Student: The target is a DUF1566 domain-containing protein from Pseudomonadota, with this sequence: MKKSIYGLLITTLLLSNSVVAECRYQHSEQASEKRFTINEGQIFDAKTNLTWQRCSLGTHWSSAESCTGKVEYLSLREAKERAALFSDGWRLPNIEELFSLLDMDCTKPSINTKYFPDLVESVEGSPYWSSTEVSDLPILFYFIDFWNGNADGHTEGFHLAVRLVKSS

The starting binder is a nanobody: QVQLVETGGGLVQPGGSLRLSCTASGFTYNQNLMTWYRQAPGKQRELVAVITYSNGFTNYTDSVRGRFTISRDNTKNMVYLQMNSLKPEDTAVYYCNVGFSKSWGQGTQVTVSS

Backbone model:
């Protein structure tokens, strides 16, 4: 009888000590609620006056309040063509818009997953296209790796994830 | 804020070499692509070289390809520009930059004069 009680206590203690890398602002729900307005599969960001798709291309917001399907990894050309199929002002973000979603107070991922719950870790992090060219030097476009929290560049033929945005 | 400090410039003869260094601070610097730009007096700032963070891909403007080499040391938060076979037309102030930042350091003067 006494061993069963110790077993439960050990189990409880092990669960309470499980820590994953987290945000410095993990208790700042009030700040997030002032910034982000959830509307089903869309997020309005009051900081930037932008509206975002909650689900990356290849997935869609479901009645289970999650993104269902499989994230598509697209060349920049394919991403632009896919975005052009959306009405209502949806487009690829530029680098500054995409960077505005990065939460530098968080790690792995560096984004608020309550509002953007579809991040998938891969060997290459979680890289997302922007429409912004790095320079006049050939053929690099900015992307954000939302897993590691960096802004980097790739050639337009590489296959990355896409999150659409519109001006509100 | 990102802080950028360029060093290693100087006066050299044509055909000489210089190694520029960029020290940066800030969380986003050591995880972003890095660039070198240059600006001659009265000219627009032009891109010289780029190095990515995640896979170390490099590229160069045509006028320096084969003569300049960009590299980075992520453990020291450093980026370098090795400049060989220098020409008078390489005379400029050289600046590094991080990601898409619009913040600039003081730059470092490179003067190539016979």
């Amino acid at each position: 009888m006494k061993k069963s009680i110790y077993g439960l206590l050990i189990t409880t203690l092990l669960l309470s000590n499980s820590v994953v890398a987290e945000c410095r602002y993990q208790h700042s729900e009030q700040a997030s609620e002032k910034r982000f307005t959830i509307n089903e599969g869309q997020i309005f960001d009051a900081k930037t006056n932008l509206t975002w798709q909650r689900c990356s291309l290849g997935t869609h917001w479901s009645s289970a309040e999650s993104c269902t399907g499989k994230v598509e990894y697209l060349s920049l050309r394919e991403a632009k063509e896919r975005a052009a199929l959306f009405s209502d002002g949806w487009r690829l973000p530029n680098i500054e818009e995409l960077f505005s979603l990065l939460d530098m107070d968080c790690t792995k991922p560096s984004i608020n997953t309550k509002y953007f719950p579809d991040l998938v870790e891969s060997v290459e992090g979680s890289p997302y296209w922007s429409s912004t060219e790095v320079s006049d030097l050939p053929i690099l476009f900015y992307f954000i790796d939302f897993w590691n929290g960096n802004a980097d560049g790739h050639t337009e033929g590489f296959h990355l994830a896409v999150r659409l945005v519109k001006s509100s | 804020q990102v802080q950028l400090v360029e060093t290693g410039g100087g006066l050299v003869q044509p055909g000489g070499s210089l190694r520029l260094s960029c020290t940066a601070s800030g969380f986003t610097y050591n995880q972003n692509l890095m660039t070198w730009y240059r600006q001659a007096p009265g000219k627009q700032r032009e891109l010289v070289a780029v190095i990515t963070y995640s896979n170390g891909f490099t590229n160069y403007t045509d006028s320096v390809r084969g003569r300049f080499t960009i590299s980075r040391d992520n453990t020291k938060n450093m980026v370098y520009l090795q400049m060989n076979s220098l020409k008078p037309e390489d005379t400029a102030v050289y600046y590094c930059n991080v990601g898409f930042s619009k913040s600039w350091g003081q730059g470092t003067q490179v003067t190539v004069s016979s």

Where does it sit?

Tutor: Along the target strand from G149 to H154, reaching Y142, a helix bearing I95, E96 and F99, and hydrophobic loop residues such as L137 and L140. Nanobody numbering is sequential. Every structure here, and every gain, loss or tie, is computed rather than measured.

Student: Does binding rise after Y53->Q in CDR2?

Tutor: No, it is predicted to fall sharply. Binder Y53 hydrogen-bonds to target D152 through its backbone. Glutamine could do that too, so this contact doesn't explain the loss, and the variant cannot be placed reliably. The starting design remains the parent, meaning the best so far.

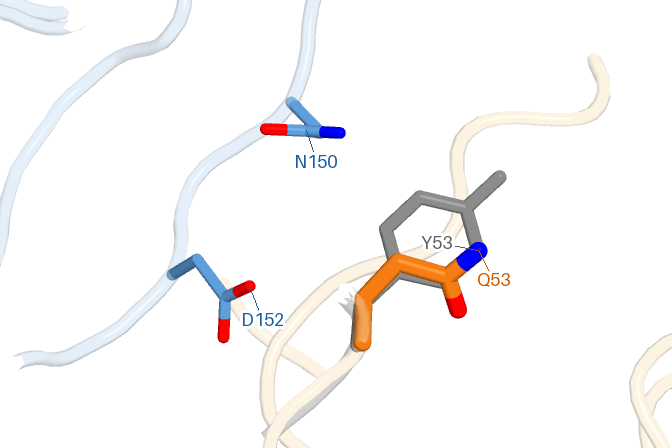
Y53->Q overlaid on the parent's pose near target N150 and D152, with the old side chain gray, the new one orange and target residues blue. Only one of the repeated predictions is pictured each time, with dashes for its possible hydrogen bonds; the text goes by what most predictions agree on, which may be fewer bonds.

Student: Could you check whether L33->P with S54->Y gives the target a stronger partner than the parent?

Tutor: No, a much weaker one is predicted, with no dependable pose. Binder L33 rests against target V134, Y142 and D152 and pairs backbones with A151, while binder S54 hydrogen-bonds to D152. Proline may disrupt that pairing, or tyrosine may be too bulky.

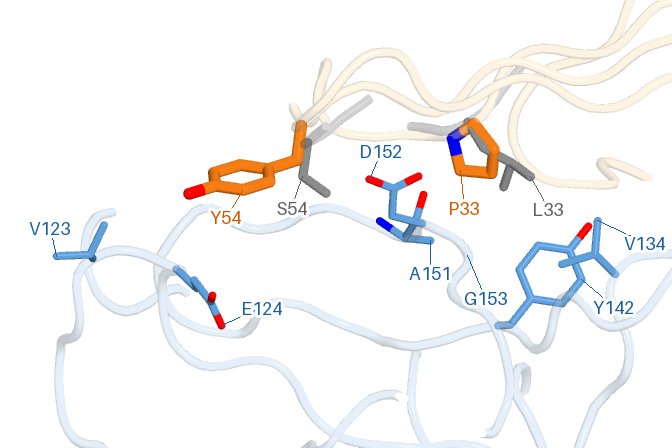
L33->P and S54->Y on the parent's pose, near target V134, Y142, A151 and D152.

Student: True or false: F57->Q changes binding very little.

Tutor: True, as modelled, so the parent stays. Binder F57 lies against target L140, whereas glutamine only grazes L140 and T155. Packing also lapses between binder N32 and target A151, and between binder L47 and target S135. The ring seems dispensable in this parent.

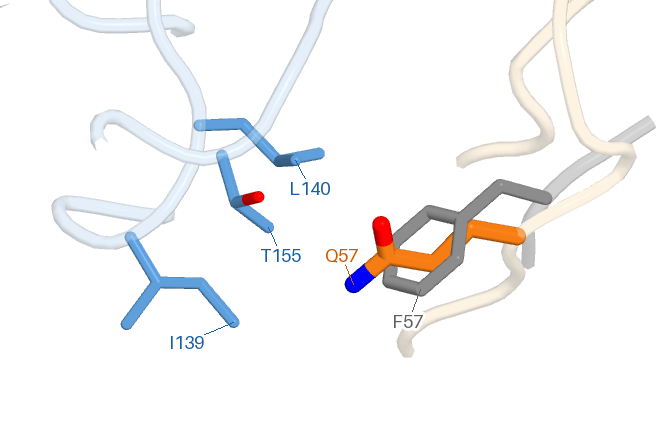
F57->Q beside target I139, L140 and T155.

Student: Is L33->D with S54->E favourable or unfavourable?

Tutor: Strongly unfavourable in the prediction, and the pose is uncertain. Both original residues touch target D152, so the new carboxylates may be repelled by it. Aspartate is also a poor substitute for leucine against target V134 and Y142.

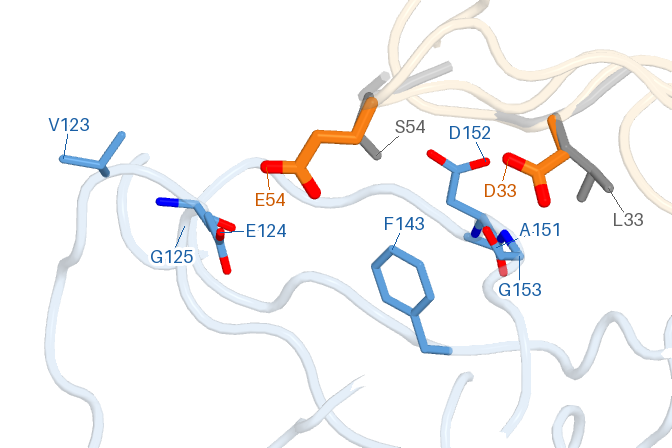
L33->D and S54->E on the parent's pose, near target E124, A151 and D152.

Student: Can I order T52->N with N59->L without worrying about losing binding?

Tutor: No, expect a large drop. Binder T52 sits against target G153, and binder N59 just brushes target L137. Asparagine might fit poorly so close to the strand, but without a trustworthy pose or separate substitutions, the cause stays open.

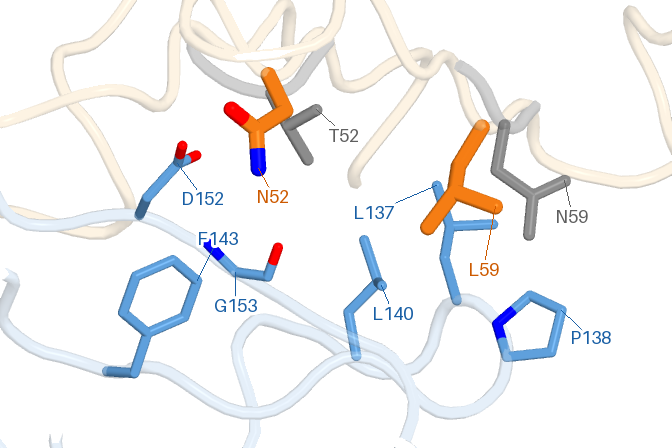
T52->N and N59->L on the parent's pose, near target L137, L140 and G153.

Student: Determine whether binding rises after Q31->L with F100->V.

Tutor: No, predicted binding falls, and the new contacts are uncertain. Binder Q31 touches target N150, while F100 in CDR3 nestles among target I95, E96, F99, Y142 and A151. Valine probably underfills that largely hydrophobic patch, though losing the glutamine could also matter.

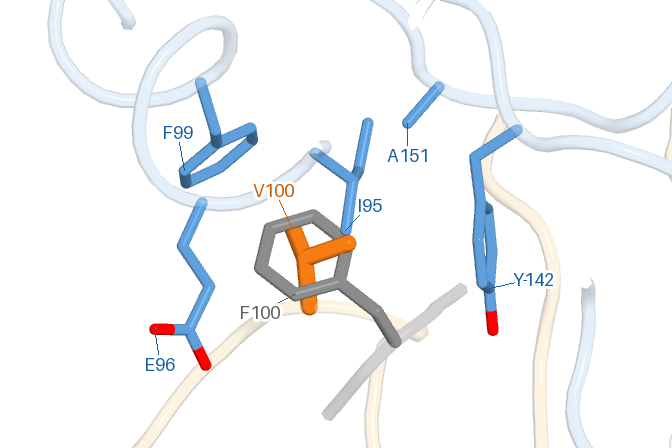
F100->V among target I95, E96, F99, Y142 and A151.

Student: Would V50->F with F100->N make a stronger partner?

Tutor: No, a weaker one, by the computation, with no settled pose. Binder V50 meets target L140, where a ring might crowd. Asparagine at 100 would offer the hydrophobic patch a small polar group. Either could be responsible.

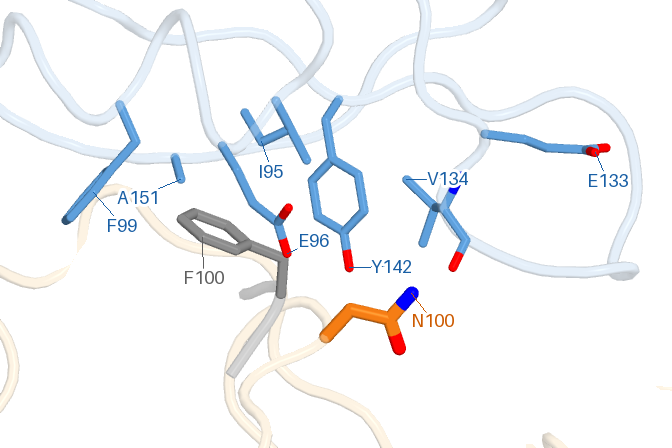
F100->N on the parent's pose, near target I95, F99 and Y142.

Student: True or false: T52->N with F100->Q makes little difference.

Tutor: False; modelled binding deteriorates greatly, and the variant has no reliable placement. The parent's contacts with target G153 and the patch around F99 are both at stake. Both steps containing T52->N fare very badly, which casts suspicion on it without isolating it.

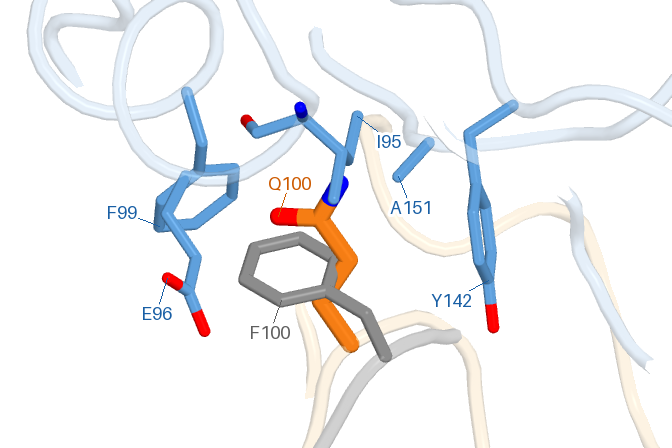
F100->Q on the parent's pose, near target I95, E96, F99 and Y142.

Student: State whether V50->L with Y53->K is favourable or unfavourable.

Tutor: Unfavourable, according to the prediction. In the parent, these positions contact target L140 and D152 respectively. Leucine stays hydrophobic and lysine keeps its backbone groups, so with the new pose unresolved, the contacts offer no clear explanation.

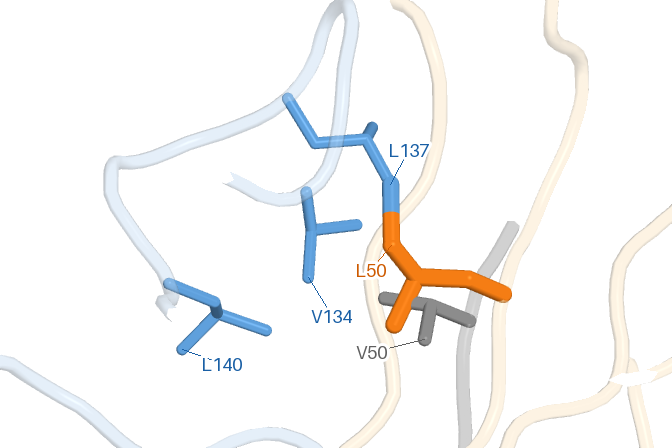
V50->L beside target V134, L137 and L140.

Student: Can I order N59->K without risking binding?

Tutor: Yes, binding is expected to hold steady. Asparagine only skims target L137, while lysine lies along L137 and I139, and binder V50 also gains contact with L137. The extra contact brings no clear benefit, so the starting design is still the parent.

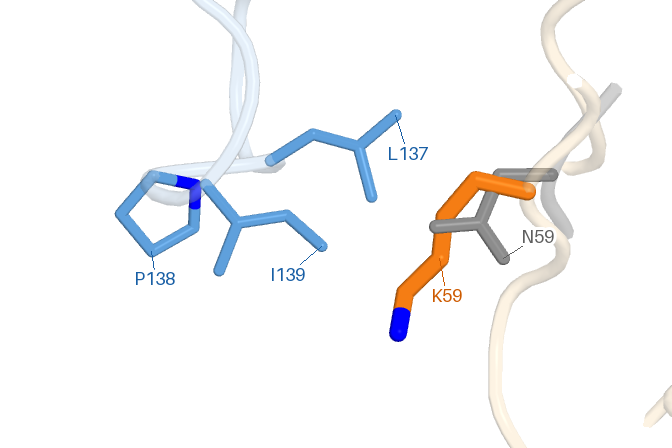
N59->K beside target L137, P138 and I139.

Student: Does binding rise after Q31->R with N32->W in CDR1?

Tutor: Yes, predicted binding rises greatly. Binder R31 keeps glutamine's contact with target N150, adds a backbone hydrogen bond to it and reaches N148. Binder W32 gives up asparagine's hydrogen bond to the target A151 backbone but spreads across F99, M104, N150 and A151. Covering that hydrophobic surface plausibly helps, though the credit belongs to the pair. Both enter the parent.

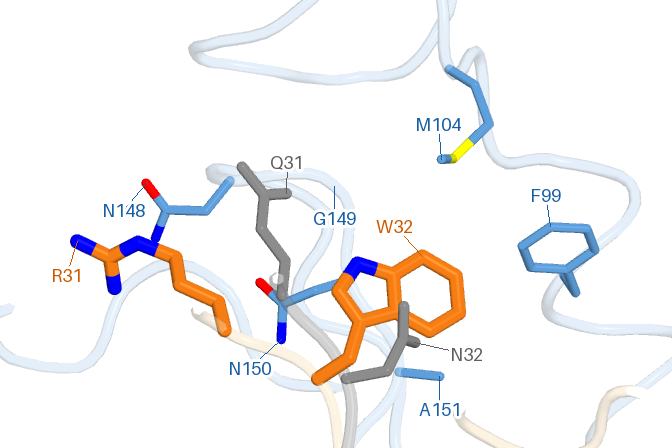
Q31->R and N32->W near target F99, M104, N148, N150 and A151.

Student: Could you check whether S54->L with N55->D makes a stronger partner than this new parent?

Tutor: Yes, a stronger one is predicted, and both are kept. Binder L54 loses serine's side-chain hydrogen bond to target D152, retains the backbone one, and reaches target E124, F143, H154 and F158. Binder N55 has no consistent contact in this parent, whereas D55 touches and hydrogen-bonds to target H154. Leucine may suit those aromatic neighbours, and aspartate the histidine.

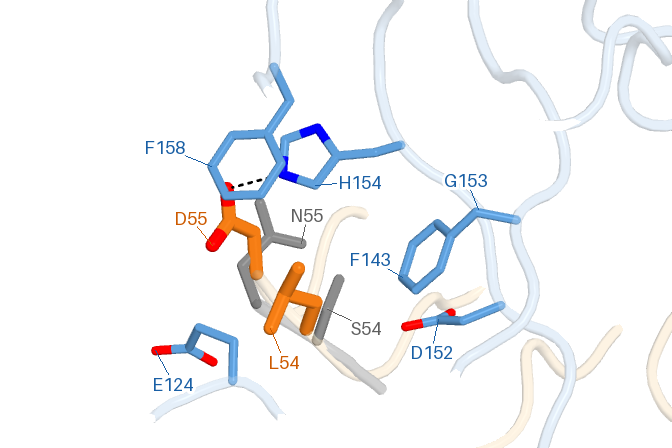
S54->L and N55->D near target E124, F143, D152, H154 and F158.

Student: True or false: F100->L changes binding very little.

Tutor: False; computed binding deteriorates, so F100 stays. Leucine still touches target I95, F99 and Y142 but misses E96 and A151. Binder G99 also loses its backbone hydrogen bond to Y142, and binder V50 and D55 lose some packing. Hydrophobicity alone appears insufficient here, and the ring's size and shape probably matter.

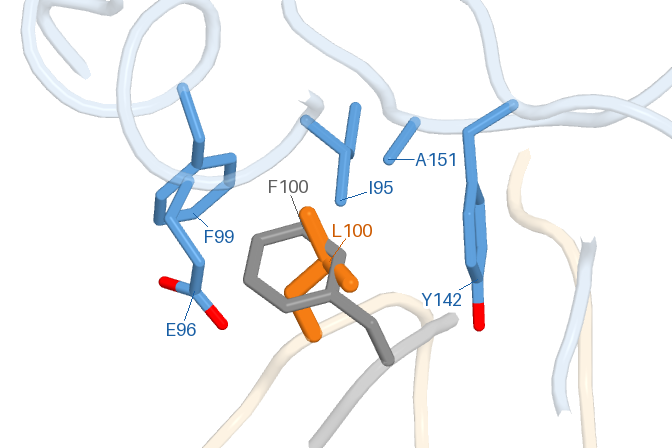
F100->L among target I95, E96, F99, Y142 and A151.

Student: Is G99->A favourable or unfavourable?

Tutor: Favourable, as modelled, and it joins the parent. Alanine makes the same backbone hydrogen bond to target Y142, so its own contacts don't explain the gain; it may stiffen CDR3. Among several shifts elsewhere, binder F57 trades target I139 for H154 and T155, and binder F100 loses target A151.

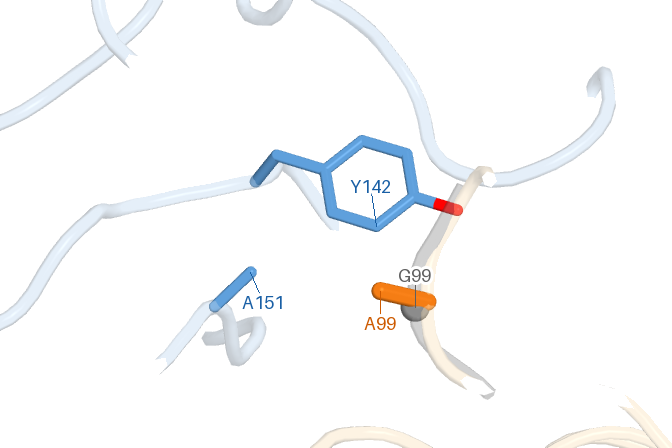
G99->A beside target Y142 and A151.

Student: Can I order F27->R with R31->E without losing binding?

Tutor: Yes, predicted binding holds about level, and the parent is unchanged. Either residue at binder position 27 only grazes target M104. Binder E31 loses arginine's reach to target N148 but still touches and hydrogen-bonds to N150, suggesting that positive charge at 31 is not essential.

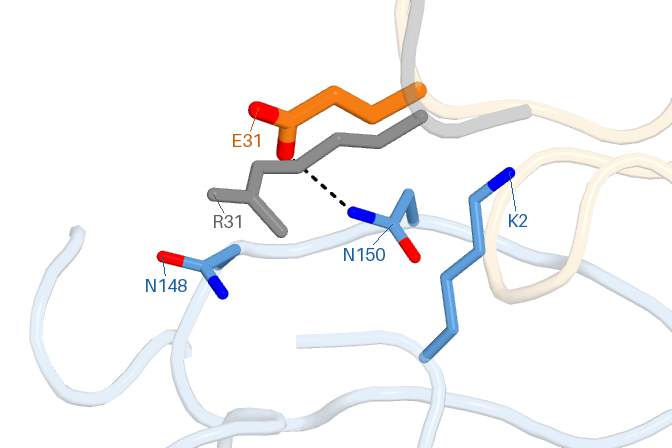
R31->E near target K2, N148 and N150.

Student: Which design comes out best overall?

Tutor: The one carrying Q31->R, N32->W, S54->L, N55->D and G99->A. It has a confidently modelled interface and is predicted to bind far better than the start: QVQLVETGGGLVQPGGSLRLSCTASGFTYNRWLMTWYRQAPGKQRELVAVITYLDGFTNYTDSVRGRFTISRDNTKNMVYLQMNSLKPEDTAVYYCNVAFSKSWGQGTQVTVSS

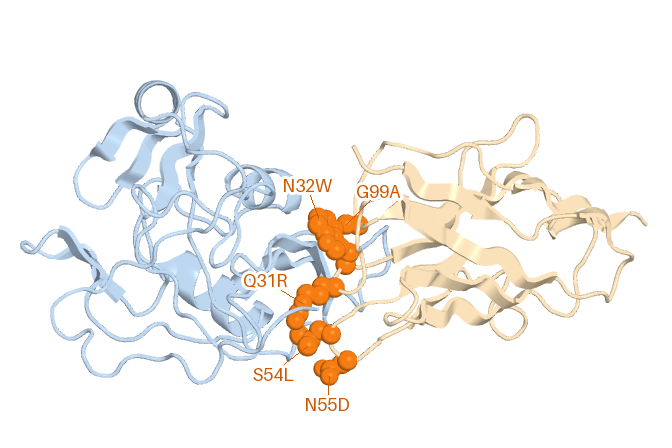
The whole final complex, with the target pale blue, the binder pale orange and side chains that differ from the start as orange spheres.

Student: What does this target want from a binder?

Tutor: The predictions favour backbone hydrogen bonds flanked by well-fitted hydrophobic side chains. Binder positions 31, 33, 53 and 54 bond to the target strand from N150 to D152, and position 99 bonds to Y142. Around them, the best design puts W32 over target F99 and M104, F100 against the helix, L54 among the rings of target F143, H154 and F158, and D55 beside H154. The gains at 31 and 32, and at 54 and 55, come as pairs. Single substitutions support phenylalanine over leucine at 100, tyrosine over glutamine at 53 and alanine over glycine at 99.

Binder positions 27, 31, 57 and 59 look more tolerant. The predictions argue against smaller or polar residues at 100 and, from paired substitutions only, against proline or aspartate at 33, asparagine at 52, tyrosine or glutamate at 54, and extra bulk at 50.